# Shaping a minibinder against a HigA antidote protein

The starting design is an 85-residue minibinder that lays its first and third helices against a largely helical patch of its target, a bacterial addiction module antidote protein of the HigA family.

Target: MNEMKTVSTLISPIHPGEILSEDFLEAMGISQNRLAKDIHVPEMLIKKIVRGKKPISDDIALRLGRYFGMSPEFWTGLQIHYDLAVAEDEFDQNIRPVAA

Starting design: EEEEEEEEEEEEELVKAKERAERIIEMLHIAGEISAEQFEKLVKAFKGFKIKSPGKVKLFAKALLFIIRSKENIDSLLDKIISEQ

In silico complex, binder last:
Amino acid sequence: MNEMKTVSTLISPIHPGEILSEDFLEAMGISQNRLAKDIHVPEMLIKKIVRGKKPISDDIALRLGRYFGMSPEFWTGLQIHYDLAVAEDEFDQNIRPVAA
Amino acid sequence: EEEEEEEEEEEEELVKAKERAERIIEMLHIAGEISAEQFEKLVKAFKGFKIKSPGKVKLFAKALLFIIRSKENIDSLLDKIISEQ
């Protein structure tokens, strides 16, 4: 019982802040402080996002999209996937798809 | 005993790194940053990789994002990082 939960916990949902921190900021040598200044938001907001404590809002996704030269949907998509993964982890309803 | 713990820990990290890379590839496609053809190529290549190092998987994801942000020569650069695996 607990071992099955432990395995599920080891493959935890990926918060978009982790991708921002590791695959963008660390990879590009950009500090959280520099990012916050460059996209005009408080540094504490960036810290909370990176720590997985705050979502990437649409406003932040637009700013990140402009900053990194990518579609904002990259960020909103990561956030939606995370939100659904978290919800799925606690979901315990037995719903059958409609079929013939 | 300590060898088994390190192997299990690295295997767990490998699974996590692969899941993360797959998420990045999927989101690049959904967001319109890569074409359906580029997406198929990446998915096929990534599923065929026999990489056992989480660090190498993480490097692949970082290289992919660098290529996408560069906006130029994406196809040839993707072929290059795929062939290097």
């Amino acid at each position: 019982m607990n071992e099955m939960k432990t395995v599920s916990t080891l493959i935890s949902p990926i918060h978009p802040g982790e991708i921002l921190s590791e695959d963008f900021l660390e990879a590009m040598g950009i500090s959280q402080n520099r990012l916050a200044k460059d996209i005009h938001v408080p540094e504490m907001l960036i810290k909370k996002i990176v720590r997985g404590k705050k979502p990437i809002s649409d406003d932040i996704a637009l700013r990140l999209g402009r900053y990194f030269g990518m579609s904002p949907e990259f960020w909103t998509g990561l956030q939606i996937h995370y939100d659904l993964a978290v919800a799925e982890d606690e979901f315990d309803q037995n719903i059958r798809p409609v079929a013939a | 005993e300590e060898e088994e713990e390190e192997e299990e820990e690295e295997e767990e990290e490998l699974v996590k790194a692969k899941e993360r890379a797959e998420r990045i590839i999927e989101m690049l496609h959904i967001a319109g940053e890569i074409s359906a053809e580029q997406f198929e190529k990446l998915v096929k290549a990534f599923k065929g990789f026999k990489i056992k190092s989480p660090g190498k998987v993480k490097l692949f994801a970082k290289a992919l994002l660098f290529i996408i942000r560069s906006k130029e020569n994406i196809d040839s650069l993707l072929d290059k990082i795929i062939s290097e695996q």

Binder helix 1 runs from target Leu10 past acidic side chains to target Phe74, while helix 3 covers target Phe24. Every structure and outcome here is a computed prediction that no experiment has checked.

Each mutant is compared with the parent sequence, the best design so far. Residues belong to the binder unless marked as the target's.

## Helices 1 and 3 and the loop beyond

Val15 rests on target Ile11, Lys16 grazes target Leu10, and Leu28 meets target Phe74. If V15R+K16E+L28K were built, would it outbind the parent sequence?

Prediction: Probably not; it would fall far short. No reliable bound arrangement emerges. Placing charges at two hydrophobic contacts may be costly, though no single substitution can be blamed.

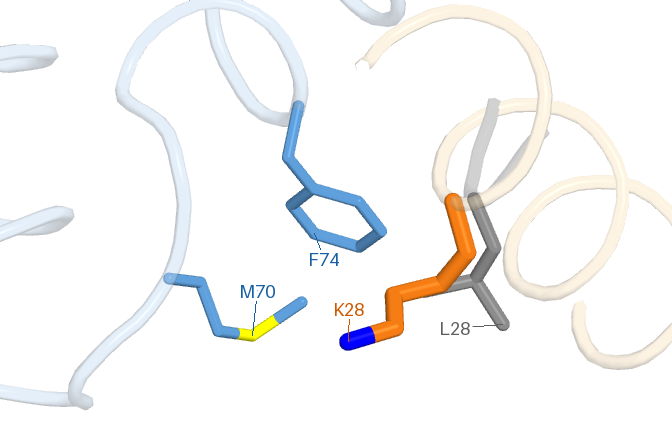
L28K beside target Met70 and Phe74, with the old side chain gray, the new one orange and target residues blue. These views use one predicted model apiece and draw its polar contacts as dashes; only those that persist from model to model count as bonds in the text.

Lys71, in the loop after helix 3, hydrogen-bonds to the backbone of target Gly69. Does K71T bring about stronger binding?

Prediction: No, modelled binding weakens sharply. Thr71 makes no lasting contact, and Arg69 leaves target Phe24, although Ile24 gains target Asp23. Threonine is probably too short to reach the target backbone.

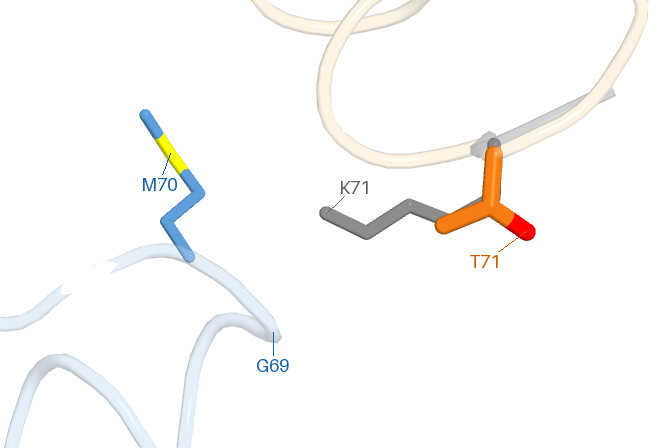
K71T near target Gly69 and Met70.

Ile68 on helix 3 only brushes target Met70. How does I68L affect the thermodynamic favorability of binding?

Prediction: It is expected to go down. Leu68 holds no contact, Glu33 loses its packing against target Met70, and Leu65 leaves target Asp23 and Phe74. Arg23 gains target Ile19 and Leu78, but the altered branching may unsettle packing around the target methionine.

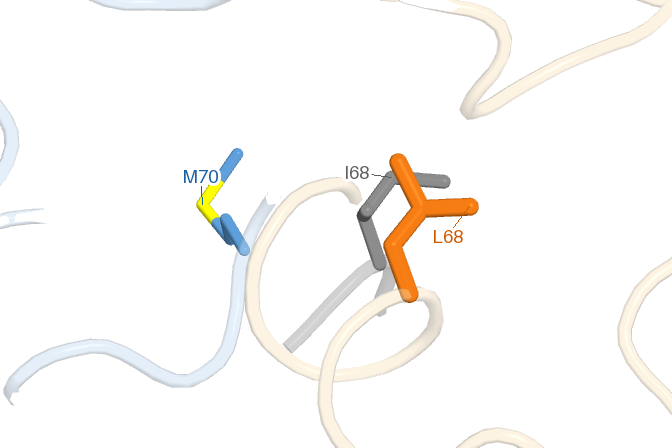
I68L beside target Met70.

Arg20 forms salt bridges with target Glu18, Glu22 and Asp23, Arg69 lies across target Phe24, Met28 and Met70, and Lys71 bonds to target Gly69. Should R20L+R69V+K71N be avoided?

Prediction: Yes, computed binding drops steeply. The binder finds no convincing placement, plausibly because three long, positive side chains disappear together.

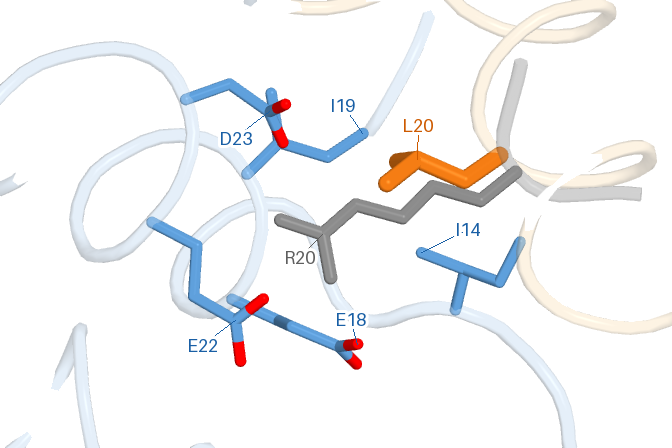
R20L, overlaid on the parent's pose, with target Ile14, Glu18, Glu22 and Asp23.

Leu28 and Leu65 share target Phe74, while Leu65 and Arg69 share target Phe24. Would an L28Q+L65I+R69Q mutant beat the parent sequence?

Prediction: Probably not; it would trail by a wide margin. Gln28 keeps target Phe74, but Ile65 loses it. Gln69 bonds to the backbone of target Phe68 while giving up target Phe24 and Met28. Thinner hydrophobic coverage is a likely shared cause.

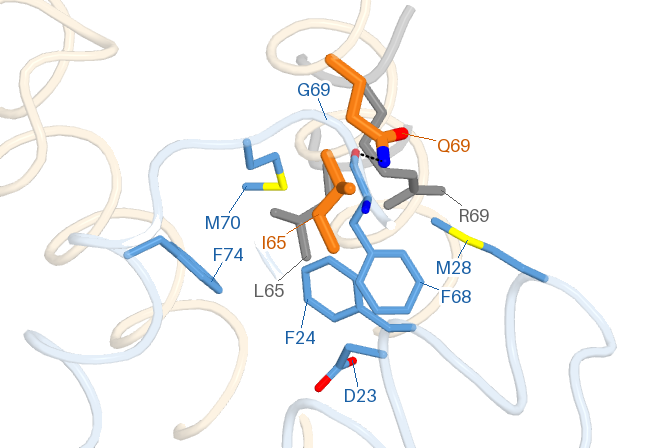
R69Q+L65I among target Phe24, Met28, Phe68, Met70 and Phe74.

## Along helix 1

Ile24 sits against target Ile19. Does I24V strengthen binding?

Prediction: No, predicted binding weakens. Val24 keeps that contact and adds target Phe74, yet Leu65 loses target Phe74 and Arg69 loses target Phe24. The smaller side chain may shift how helix 3 seats.

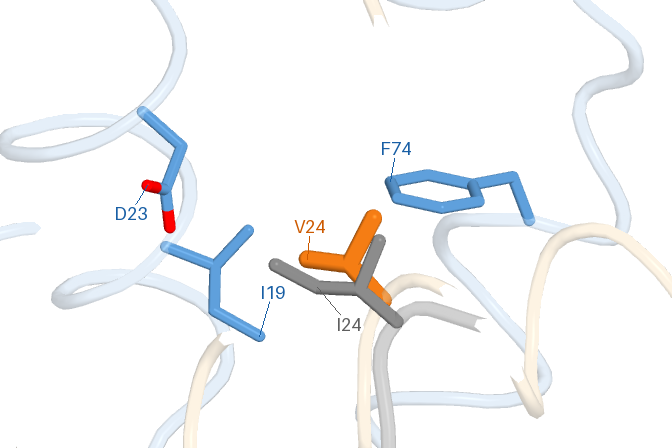
I24V with target Ile19, Asp23 and Phe74.

Lys16 makes only glancing contact with target Leu10. What does K16H do to the favorability of binding?

Prediction: It goes up in the model, and K16H is carried forward. His16 leans on target Ile14 and hydrogen-bonds to target Glu18. A compact polar ring seems to suit this spot better than a flexible lysine.

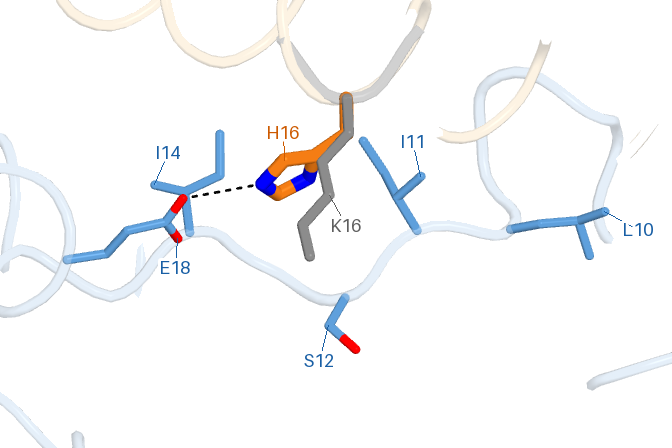
K16H near target Leu10, Ile14 and Glu18.

In the new parent sequence, Glu19 touches target Ile11 and Ile14, and Arg20 holds its salt bridges. Ala31 meets target Glu73 and Phe74, its backbone bonding to target Ser71. Should E19L+R20H+A31P be avoided?

Prediction: Yes, expected binding falls greatly. No dependable complex forms in the model. Histidine lacks arginine's reach and steady charge, and proline can distort a helix; either could contribute.

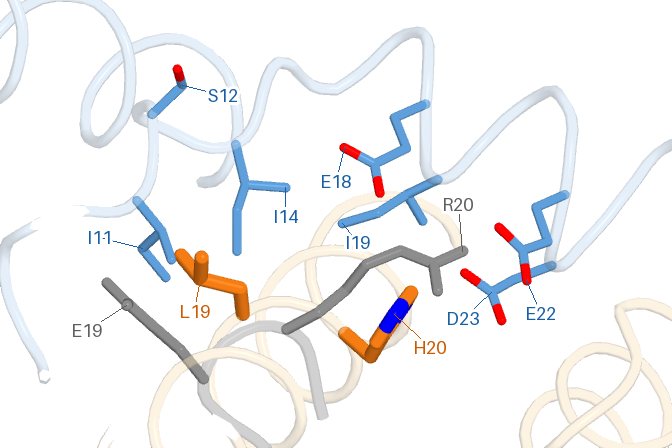
R20H+E19L, overlaid on the parent's pose, with target Ile11, Ile14, Glu18, Glu22 and Asp23.

Met27 nestles against target Phe74, Gly77 and Leu78. Would an M27F mutant bind better than the parent sequence?

Prediction: Probably not; they would be about even, so Met27 stays. Phe27 keeps these contacts and adds target His81. Lys58 gains a salt bridge to target Glu26 as Arg20 loses one to target Glu22, so gains and losses may cancel.

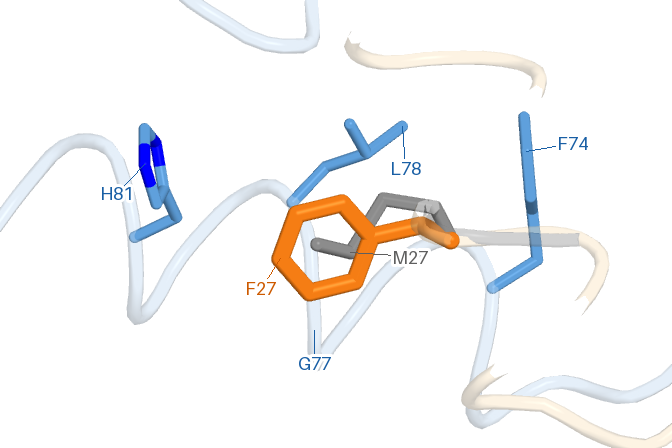
M27F against target Phe74, Gly77, Leu78 and His81.

Glu19 lies on target Ile11 and Ile14, Leu28 on target Phe74, and Ala31 on target Glu73 and Phe74. Does E19N+L28F+A31G tighten binding?

Prediction: No, modelled binding is much weaker. Phe28 adds target Met70, but Asn19 scarcely reaches target Ile14, and Gly31 retains only its backbone bond to target Ser71. Lost packing and glycine's flexibility may outweigh the gain.

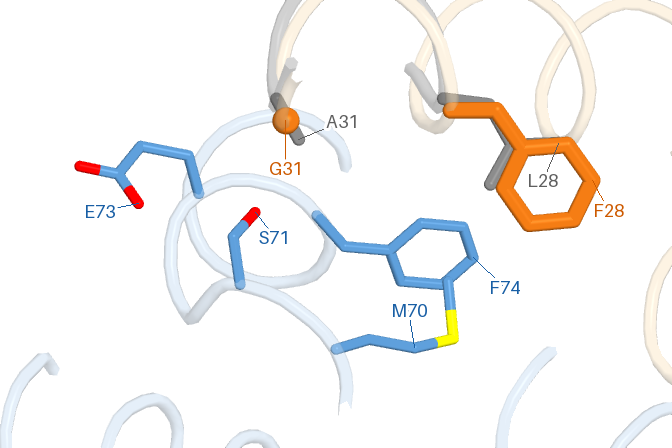
A31G+L28F beside target Met70, Ser71, Glu73 and Phe74.

## Helix 3 and the surrounding fold

Leu65 contacts target Asp23, Phe24 and Phe74. How does L65V affect the favorability of binding?

Prediction: It is computed to be essentially unchanged, and the parent sequence stands. Val65 touches only target Phe24, suggesting that leucine's other contacts add little.

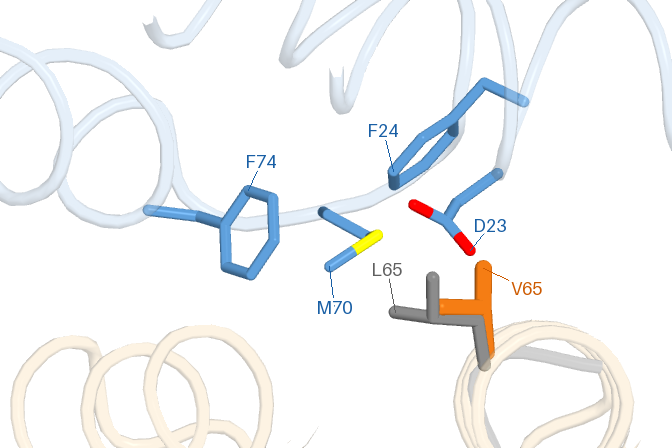
L65V with target Asp23, Phe24 and Phe74.

Phe46 on helix 2 has no persistent contact with the target. Should F46Y be avoided?

Prediction: Yes, predicted binding drops. Tyr46 also stays off the target, while Arg69 loses a hydrogen bond that the parent makes to the backbone of target Phe68. Direct contacts at position 46 do not explain the result.

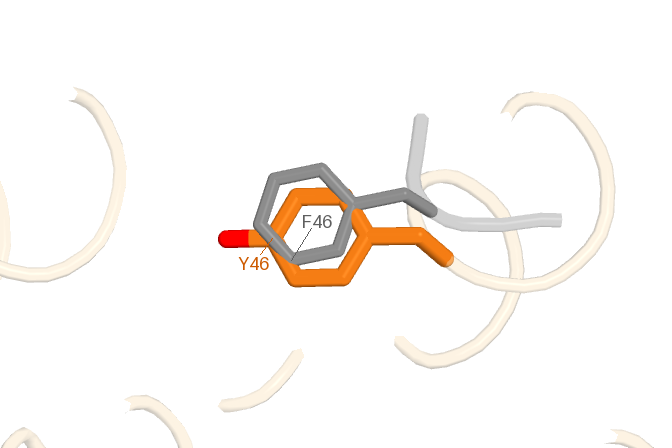
F46Y, with no target residue near enough to draw.

Ala17 on helix 1 makes no regular contact, Lys62 rests on target Ala27, and Leu65 spans target Asp23, Phe24 and Phe74. If built, would A17Y+K62Q+L65V outbind the parent sequence?

Prediction: Most likely, yes, and all three substitutions are carried forward. Tyr17 lies against target Glu22 and hydrogen-bonds to it, while Gln62 bonds to its backbone. Val65 keeps target Phe24, and Lys58 gains a salt bridge to target Glu26, though His16 leaves target Ile14. Since L65V alone is neutral, the benefit probably involves Tyr17, Gln62 or both.

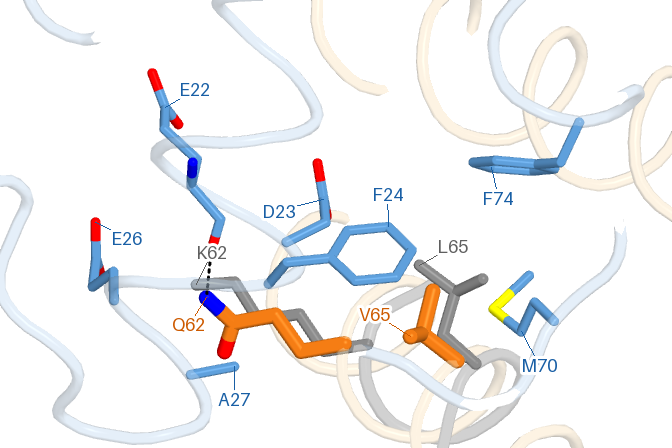
K62Q+L65V near target Glu22, Phe24, Glu26 and Ala27.

Arg23 touches target Leu78 and bonds to target His81, Met27 covers target Phe74, Gly77 and Leu78, and Lys58 pairs with target Glu22 and Glu26. Does R23I+M27F+K58L give stronger binding?

Prediction: No; expected binding roughly matches the parent sequence, which is retained. Ile23 meets target Ile14 and His81, Phe27 also reaches that histidine, and Leu58 merely skims target Glu22 and Asp23. Added packing may offset the lost polar bonds.

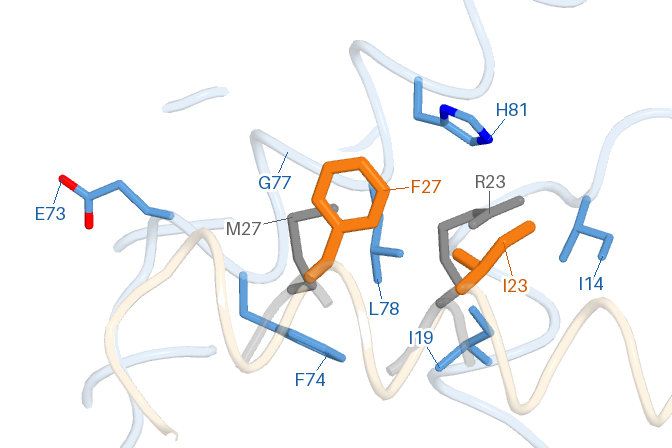
M27F+R23I with target Ile14, Phe74, Leu78 and His81.

Arg69 stretches over target Phe24, Met28 and Met70 and bonds to the backbone of target Phe68. How does R69H change the favorability of binding?

Prediction: It goes down in the model. His69 keeps the bond and touches target Met28 and Phe68, but loses target Phe24 and Met70. Arginine's long chain therefore seems valuable for packing.

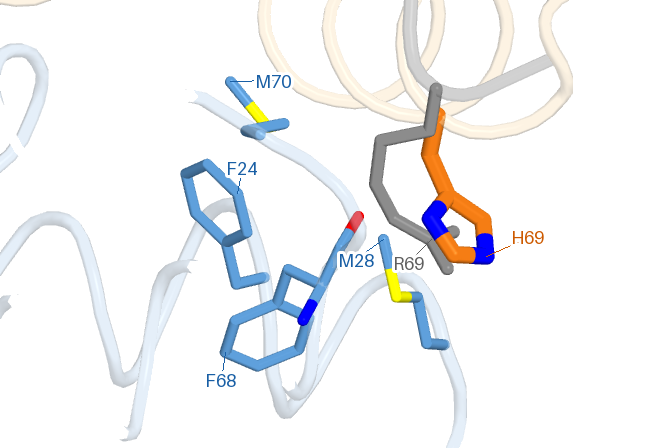
R69H among target Phe24, Met28, Phe68 and Met70.

His16 bonds to target Glu18, loop residue Glu33 engages target Met70 and the backbone of target Ser71, and Gln62 contacts target Glu22 and Ala27. Should H16Y+E33W+Q62N be avoided?

Prediction: Yes, computed binding drops severely. The binder has no trustworthy bound position. Disturbing three hydrogen-bonding sites at once may explain this, but their shares cannot be separated.

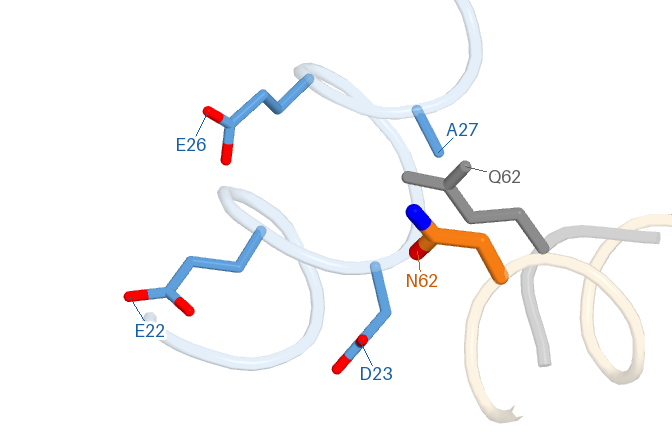
Q62N near target Glu22, Asp23, Glu26 and Ala27.

## The interface as a whole

The best design overall is K16H+A17Y+K62Q+L65V, predicted to bind better than the start, with a confidently modelled interface.

Final design: EEEEEEEEEEEEELVHYKERAERIIEMLHIAGEISAEQFEKLVKAFKGFKIKSPGKVKLFAQALVFIIRSKENIDSLLDKIISEQ

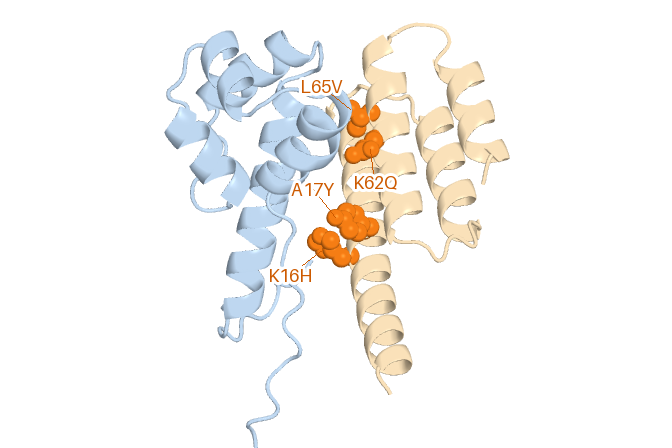
The final complex, with the target pale blue, the binder pale orange and side chains that differ from the start as orange spheres.

At target Glu18, Glu22, Asp23 and Glu26, the predictions favor positive or hydrogen-bonding partners: Arg20 at the center, His16 beside it, and Tyr17 with Gln62. Of these, only His16 is tested alone.

Over target Ile19, Phe24, Met70 and Phe74, they favor close packing from Ile24, Leu28, a small Ala31 and the long chain of Arg69, with Glu33 and Lys71 reaching the target backbone nearby. Position 27 accepts methionine or phenylalanine, and position 65 leucine or valine.

The predictions argue against shortening Ile24, Arg69 or Lys71, and against even the mild I68L and F46Y. Combinations that remove Arg20, make position 28 polar, or put proline or glycine at position 31 also fare poorly, though the individual costs remain unknown.